# Mutations in an antibody Fv directed at a heavy-metal-associated domain

The target, taken from a heavy-metal-associated domain-containing protein of a Vallitaleaceae bacterium, has the sequence: MKRIVYKVDGIRNGTEKIQMKKALEKVTGVQEIAIDRVDSSIDIKYNPPATEDAITDTIESTGHEIKGESSDDSIVGGLDTNA

The starting Fv has the sequence: VH: EVQLVQSGPELKKPGASVKVSCKASGYVFTNFRMNWVRQAPGQGLEWMGWIHAILDKTTYADDFKGRFVFSLDTSVSTAYLQISSLKAEDTAVYYCERGKNLGNWGQGTLVTVSS VL: DIQVTQSPSSLSASVGDRVTITCITSTDVSNYLNWYQQKPGKVPKLLISGASTLRPGVPSRFSGSGSGTDFTLTISSLQPEDVATYYCLQHLPLPSTFGQGTKVEIK

Structure prediction before any mutation:
Amino acid sequence: MKRIVYKVDGIRNGTEKIQMKKALEKVTGVQEIAIDRVDSSIDIKYNPPATEDAITDTIESTGHEIKGESSDDSIVGGLDTNA
Amino acid sequence: EVQLVQSGPELKKPGASVKVSCKASGYVFTNFRMNWVRQAPGQGLEWMGWIHAILDKTTYADDFKGRFVFSLDTSVSTAYLQISSLKAEDTAVYYCERGKNLGNWGQGTLVTVSS
Amino acid sequence: DIQVTQSPSSLSASVGDRVTITCITSTDVSNYLNWYQQKPGKVPKLLISGASTLRPGVPSRFSGSGSGTDFTLTISSLQPEDVATYYCLQHLPLPSTFGQGTKVEIK
């Protein structure tokens, strides 16, 4: 399972958050979605067939700009690994 | 491998309608928007708009609001462009194209409108 | 909406010349600008995405630069097979807009 965090141009209200979450939930292969409006971040865990291209296509199709990203692959083999 | 295969060329009279198909394979069809792009003979590329199954949303560029209708049949991974009340100036090659980067193109469908 | 001005509209150069093509957008589009090549009678081909990311299989003589409003496609050493029309596309914010195209020919 892969994880990626996108910074976006701002999720201004609860309606935008719900719309974004509903859209991303429908991307085949997306498993978990955490949206932080204060941080303007979208934290996504996913497996194939989902790809970064599919996820970013969905985010940008809602009209949101991606300002940055960071990825932190899921830890394989245990809970003892530092983040 | 991503493939977009479009229906064959069309010869139509003014006032008729046409429906161009774009059958997709090699990816999860609903995960990406499908764009339509027009190129009139000897002219540049014009972005027409897109349709996205997940968002249940269709967006048209201003010049294409009205007679141009995008649709999907997700059961056969196919996008459609329908043009009604055809005019001579609708003569063009019409391309389907996948995703935000416009990197996977169909082969184009020539629609010719002449009396 | 966003205007995209591509220049020049055409150019003629010798094999081996350095060629530059520019696109200017009316508003800041960050890096949401792509470059396409269309050879006569062929479908367009994506060369560069994200202003500067060279697509797999595209020769390294092609490069893109810029961000915000000013963007450049460069062919470091023009080859006969590079005869084509080149287009830029801004694709965010919506709606998307193509530049008018630049026709490249060999002298």

The site comprises helical target residues, including A23, K26, D53, A54, D57, E60 and S61, and loop residues such as V27, T28, P49 and E65. VH faces most of this surface, while VL meets the acidic edge around E60 and E65. Numbering is sequential along each chain; binder residues are marked VH or VL, and unmarked residues belong to the target. Nothing here is measured: all structures and effects on binding are computed predictions.

## VL R55Q

VL R55, in CDR-L2, has no lasting contact with the target. Carrying VL R55Q, the binder is predicted to attach more firmly, and this variant becomes the running best. The glutamine forms no stable contact either, so the interface does not explain the gain.

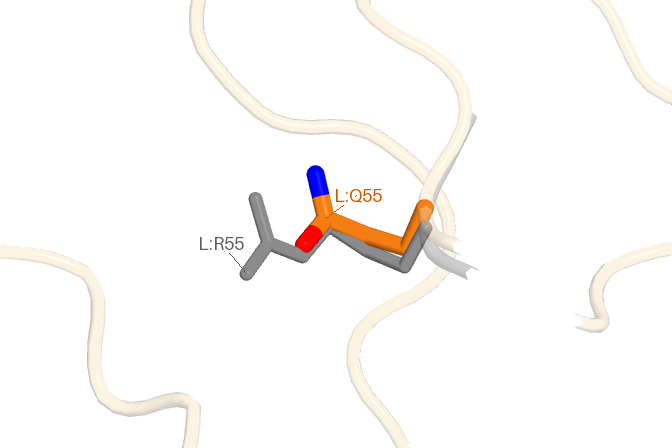
VL R55Q, with the old side chain gray and the new one orange; target residues, blue in close-ups, are too distant to appear here. Dashes in these pictures mark polar contacts in a single prediction; the text goes by what most predictions agree on, which may be fewer bonds.

## VH V28Y, VH I54E and VL L94K

VH V28 rests on target P49, VH I54 lies against A23, K26 and V27, and VL L94 grazes E60 and S61. When they become tyrosine, glutamate and lysine, respectively, predicted affinity falls sharply, and the mutations are dropped. No reliable bound arrangement emerges. Placing a charge against nonpolar A23 and V27 may be costly, but the three effects cannot be separated.

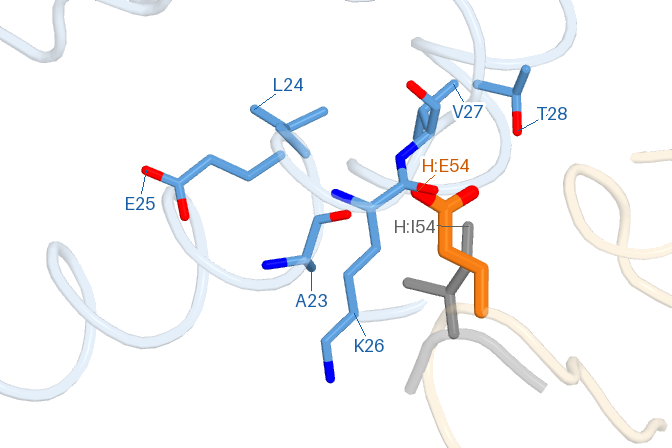
VH I54E, superimposed on the earlier design's pose, beside target A23, K26 and V27.

## VH F32N, VH R33D and VH L55M

In CDR-H1, VH F32 covers target D53, A54 and D57, while VH R33 forms a salt bridge with D57 and a hydrogen bond to S61. VH L55 also touches S61. For binding, this set of mutations is predicted to be strongly detrimental, and it is discarded. The complex cannot be modelled with confidence. An aspartate facing D57 plausibly turns attraction into repulsion, although losing the aromatic ring may also matter.

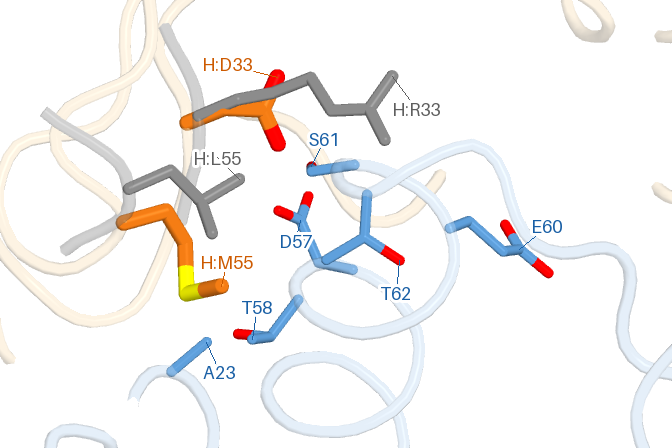
VH L55M and VH R33D, overlaid on the earlier pose, with target A23, D57 and S61.

## VL P95I

VL P95 lies in CDR-L3 and makes no persistent target contact. VL P95I makes predicted binding stronger and joins the running best. The isoleucine likewise stays off the target, but contacts shift elsewhere. The VH I54 backbone bonds to K26, VH K57 bonds to the S61 backbone, and VH L102 meets D53. Meanwhile VH H52 loses its bond to D57, VH I54 leaves A23, and VH K100 stops packing against T56. Removing proline's backbone constraint may let the loops settle differently.

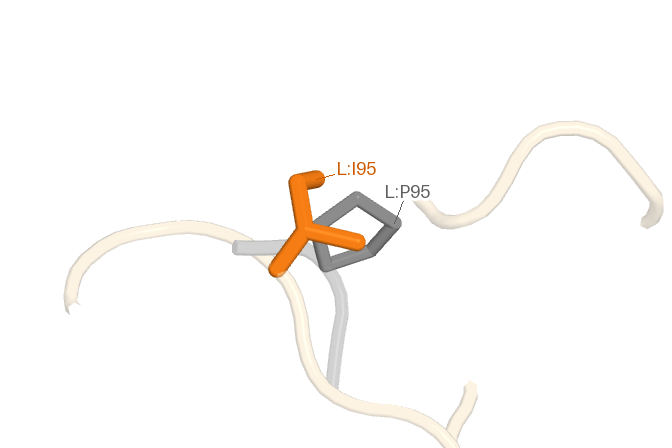
VL P95I, with no target residue near enough to be drawn.

## VH G99K, VH L102V and VL L94H

In CDR-H3, VH G99 brushes target D57 and VH L102 rests on D53; VL L94 now contacts S61 and G63. In the modelled complex, the triple variant is roughly affinity-neutral and is not retained. The lysine lies against D57, the valine scarcely reaches D53, and the histidine keeps only G63. VH K100 packs more extensively while VH N31, VH F32 and VH W50 lose contacts, so gains and losses may cancel.

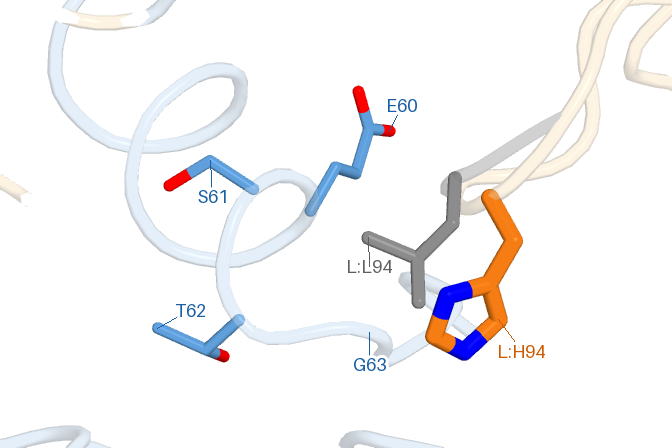
VL L94H beside target E60, S61, T62 and G63.

## VH K57V

VH K57, in CDR-H2, hydrogen-bonds to the backbone of target S61. Evaluated for its effect on binding, VH K57V is predicted to be about neutral, and the running best stands. Valine cannot make this bond and finds no steady substitute, which suggests that the bond contributes little.

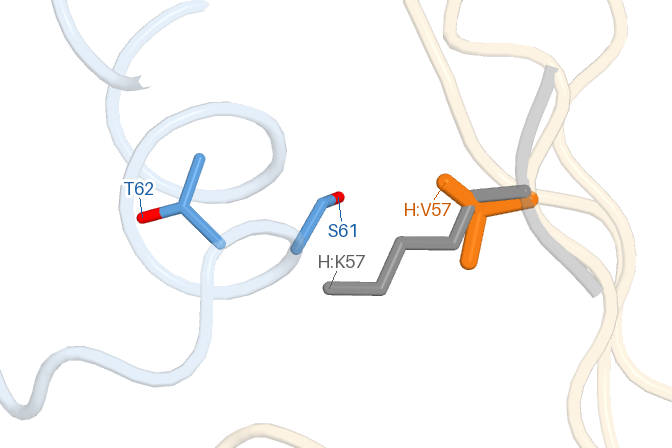
VH K57V beside target S61 and T62.

## VL P93M

VL P93, in CDR-L3, nestles against target E60, G63, H64 and E65. With methionine there, the binder is expected to attach less firmly, so proline stays. The methionine retains G63 and H64 but loses both glutamates, and the VH I54 bond to K26 disappears, despite some new VH contacts. The compact proline ring probably fits this target loop better than a long, flexible chain.

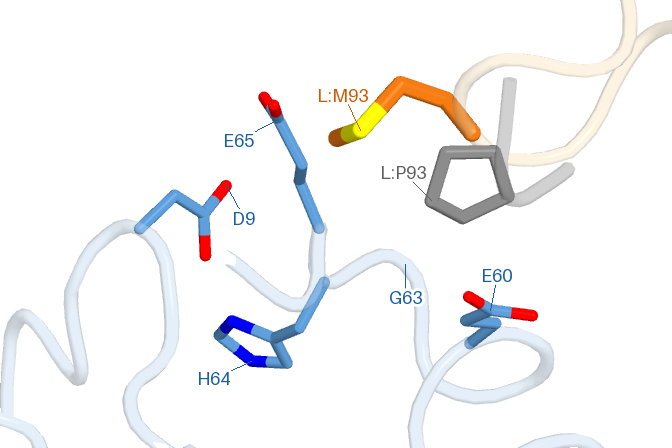
VL P93M with target E60, G63, H64 and E65.

## VH V28A, VH F32Y and VH L55Y

VH V28 contacts target P49, VH F32 spans D53, A54 and D57, and VH L55 touches A23. With alanine at the first position and tyrosine at the others, computed affinity falls, and the variant is set aside. The alanine still reaches P49, and VH Y55 adds S61. VH Y32 gains a hydrogen bond to T51 but leaves D57, a possible cause that this combination does not isolate.

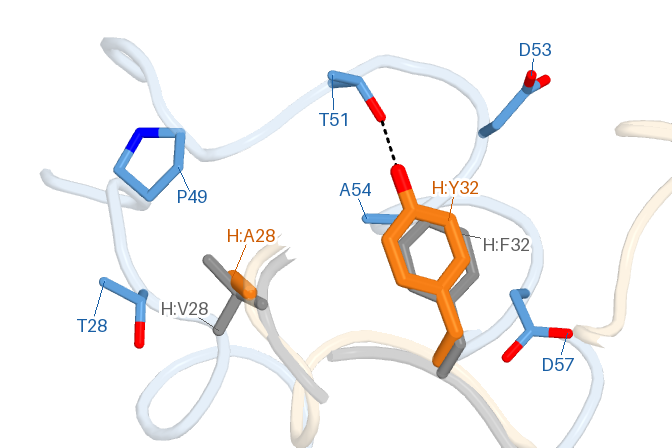
VH F32Y and VH V28A with target P49, T51, D53, A54 and D57.

## VH K100Q

VH K100, in CDR-H3, lies against target E60 and forms a salt bridge with it. For binding, VH K100Q is predicted to be essentially neutral, and it is not adopted. The glutamine gives up E60 and bonds to D57 through its own backbone. A positive charge therefore seems dispensable here.

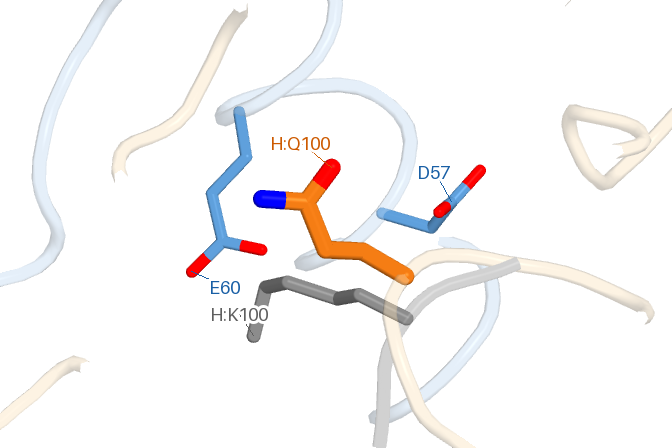
VH K100Q beside target D57 and E60.

## VH N31L

VH N31, in CDR-H1, contacts target V27, T28 and A54 and hydrogen-bonds to the T28 backbone. VH N31L makes modelled binding weaker, so asparagine remains. Leucine preserves the contacts with V27 and A54 but loses T28 entirely. It is similar in size but lacks the amide, making the missing hydrogen bond a likely cause.

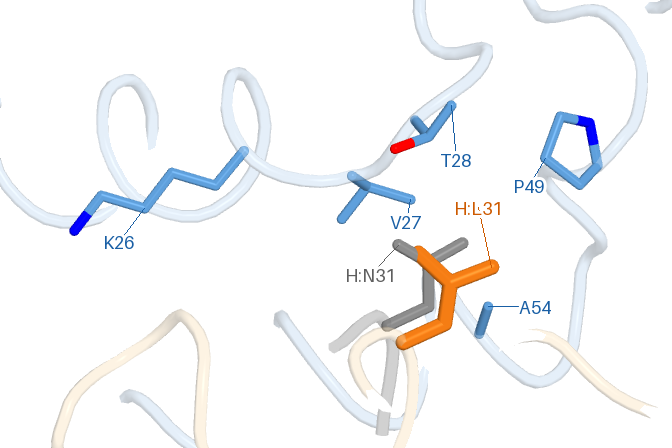
VH N31L with target V27, T28 and A54.

## VH L55F, VL Y32H and VL L94V

VH L55 touches target A23, and VL L94 touches S61 and G63. VL Y32, in CDR-L1, lies across E60 and E65, bonding to E60 and the I66 backbone. Together, the mutations are predicted to be an approximately affinity-neutral change, leaving the running best in place. The histidine bonds to E65 instead, the valine only skims E60 and G63, and the phenylalanine covers A23, S61 and T62. Broader VH packing may offset the VL losses.

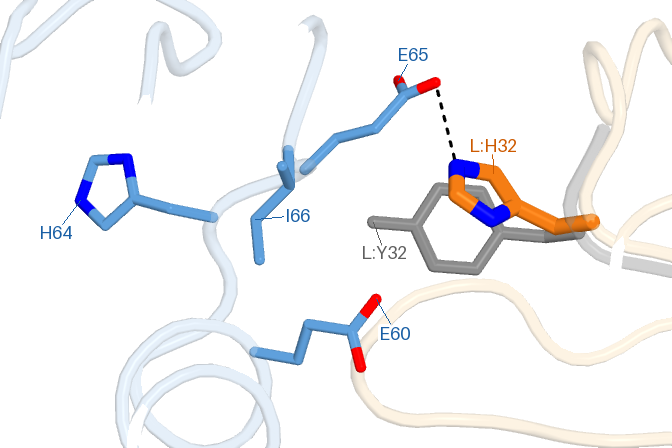
VL Y32H with target E60, H64, E65 and I66.

## VH I54V, VH K57M and VH K100N

VH I54 contacts target K26 and bonds to it through its own backbone, VH K57 bonds to the S61 backbone, and VH K100 pairs with E60. The predicted effect of these mutations on binding is favorable, and all three enter the running best. Valine preserves the K26 interactions, and methionine rests on S61. Asparagine hydrogen-bonds to E60 while its backbone bonds to D57. Engaging both acidic residues may help, though no mutation can be credited alone.

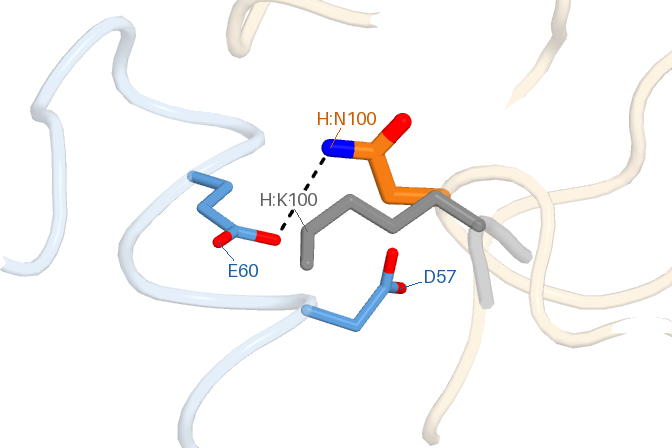
VH K100N beside target D57 and E60.

## VH N31Q, VH R33Y and VL Y32N

VH N31 bonds to target T28, VH R33 to D57 and S61, and VL Y32 to E60 and I66. Carrying these three mutations, the binder is predicted to attach far less firmly, and none is kept. Its position on the target becomes uncertain. Disturbing polar contacts across the site at once, including the D57 salt bridge, probably removes too much support.

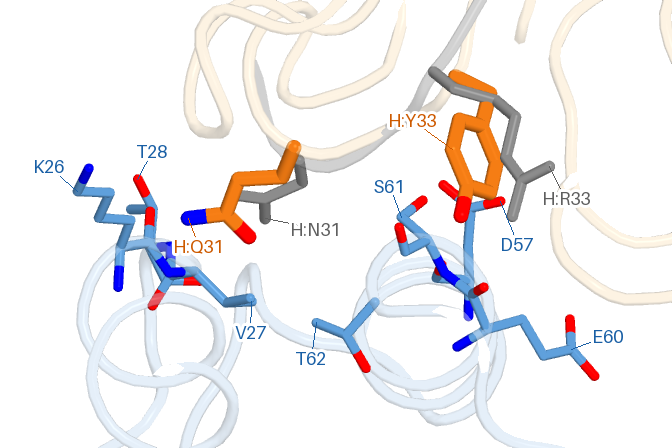
VH N31Q and VH R33Y, placed on the earlier pose, with target T28, D57 and S61.

## VH G99D

VH G99 makes only glancing contact with target D57. When it becomes aspartate, predicted affinity falls steeply, so glycine is retained. No dependable complex is available to inspect. Since the larger lysine is tolerated here in a combined variant, repulsion from D53 and D57 is a likelier explanation than bulk alone.

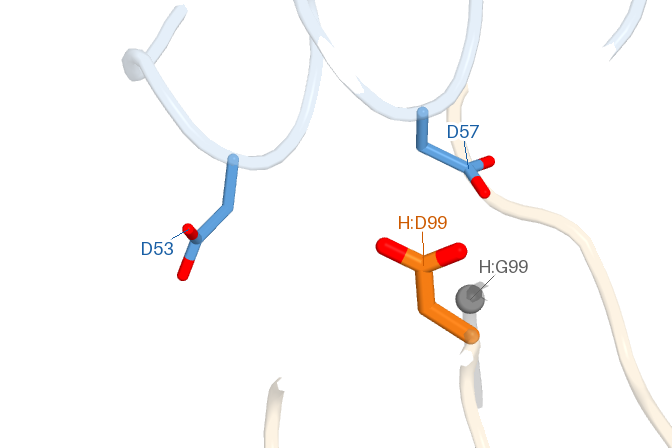
VH G99D, overlaid on the earlier pose, beside target D53 and D57.

## VH R33Y, VL Y32W and VL P93I

VH R33 engages target D57 and S61, VL Y32 engages E60, E65 and I66, and VL P93 fits against E60 and the G63 to E65 loop. For binding, this combination is expected to be severely detrimental, and it is rejected. The binder cannot be placed reliably. Tyrosine cannot reproduce arginine's salt bridge, and the VL mutations may compound that loss.

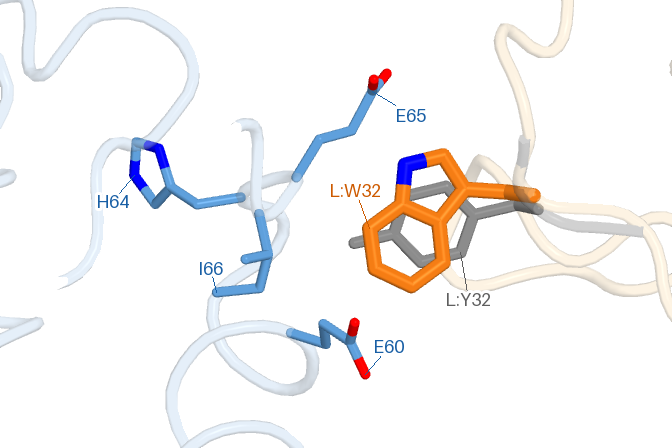
VL Y32W, superimposed on the earlier pose, with target E60, E65 and I66.

## VH F32I, VH L55M and VL Y32R

VH F32 covers target D53, A54 and D57, VH L55 meets A23, and VL Y32 contacts E60, E65 and I66. These mutations make predicted binding weaker and are not carried forward. Isoleucine keeps the same partners, and methionine adds S61. Arginine retains the I66 bond and forms a salt bridge with E65, but loses E60. Even with a further bridge from VH R98 to D53, charge pairing apparently does not compensate, perhaps because the aromatic rings fit better.

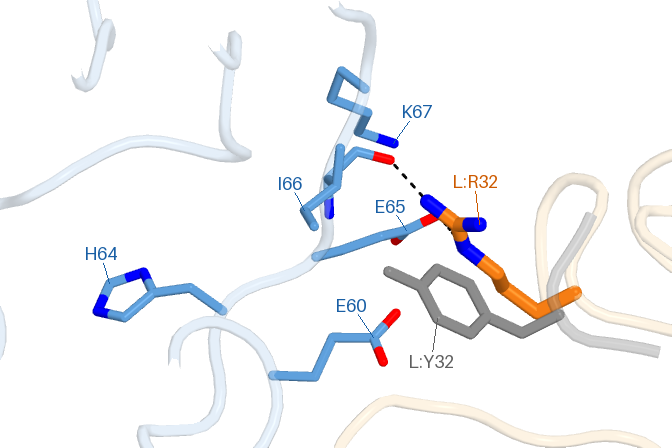
VL Y32R with target E60, E65, I66 and K67.

## VH F32K

The ring of VH F32 lies over target D53, A54 and D57. In the modelled complex, VH F32K is an affinity-reducing change, and phenylalanine stays. Lysine forms a salt bridge with D53 and still touches D57, but loses A54. Covering this small nonpolar patch appears more valuable than adding an ion pair.

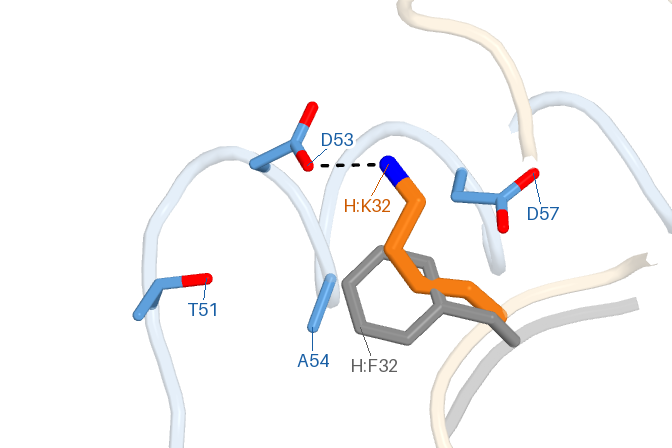
VH F32K with target T51, D53, A54 and D57.

## VH V28A, VH R33K and VL P93Y

VH V28 touches target P49, VH R33 bonds to D57 and S61, and VL P93 contacts E60 and G63 to E65. Evaluated together, the mutations are predicted to be highly unfavorable for binding, and the running best is unchanged. Alanine keeps P49, and lysine keeps the polar bonds but no longer packs against S61. Tyrosine gains a bond to D9 while leaving E60. Poorer fit at the latter two positions may contribute, but these modest shifts do not fully explain so large a loss.

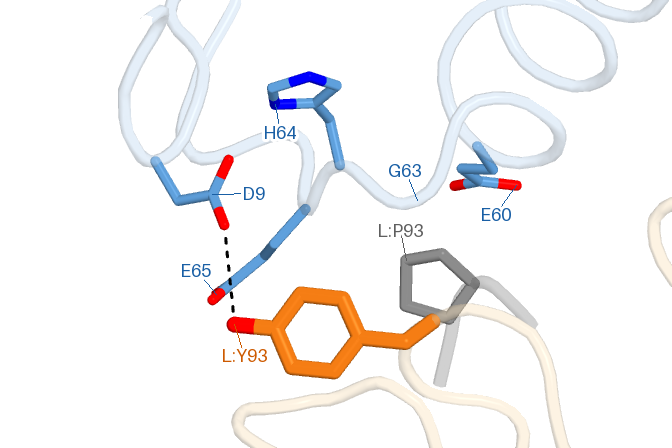
VL P93Y with target D9, E60, G63, H64 and E65.

## The resulting design and the target's preferences

The overall best design carries VL R55Q, VL P95I, VH I54V, VH K57M and VH K100N. It has a confidently modelled interface and is predicted to bind far better than the starting Fv.

Its sequence is: VH: EVQLVQSGPELKKPGASVKVSCKASGYVFTNFRMNWVRQAPGQGLEWMGWIHAVLDMTTYADDFKGRFVFSLDTSVSTAYLQISSLKAEDTAVYYCERGNNLGNWGQGTLVTVSS VL: DIQVTQSPSSLSASVGDRVTITCITSTDVSNYLNWYQQKPGKVPKLLISGASTLQPGVPSRFSGSGSGTDFTLTISSLQPEDVATYYCLQHLPLISTFGQGTKVEIK

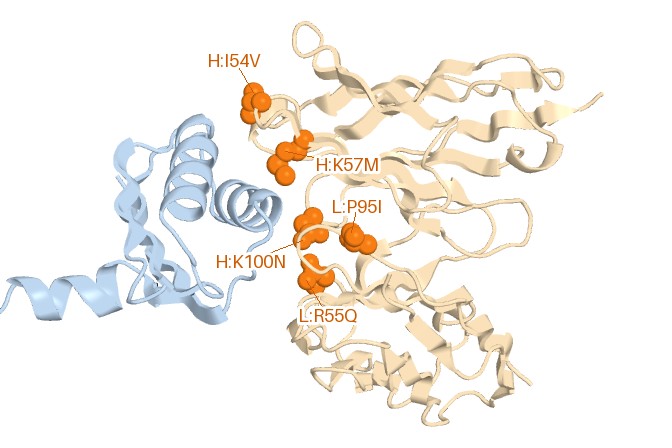
The whole final complex, with the target pale blue, the binder pale orange, and side chains that differ from the start as orange spheres.

The predictions favor preserving the core of CDR-H1: the amide of VH N31 for the target T28 backbone, the nonpolar ring of VH F32 over A54, and VH R33 for D57 and S61. Every variant lacking that arginine fares much worse, although each also carries other mutations. On the VL side, they favor compact VL P93 against the G63 to E65 loop and, less conclusively, VL Y32 linking E60 with the I66 backbone.

The surrounding positions allow more freedom. The favored combination has nonpolar side chains at VH V54 and VH M57 and a short neutral amide at VH N100. Positions without direct contact also matter, as VL Q55 and VL I95 indicate.

The predictions argue against acidic side chains facing D53 and D57, most clearly in place of VH G99. Yet this acidic site does not reward positive charge indiscriminately: the favored design keeps close packing and well-placed hydrogen bonds, and variants that trade these for additional salt bridges are predicted to bind less well.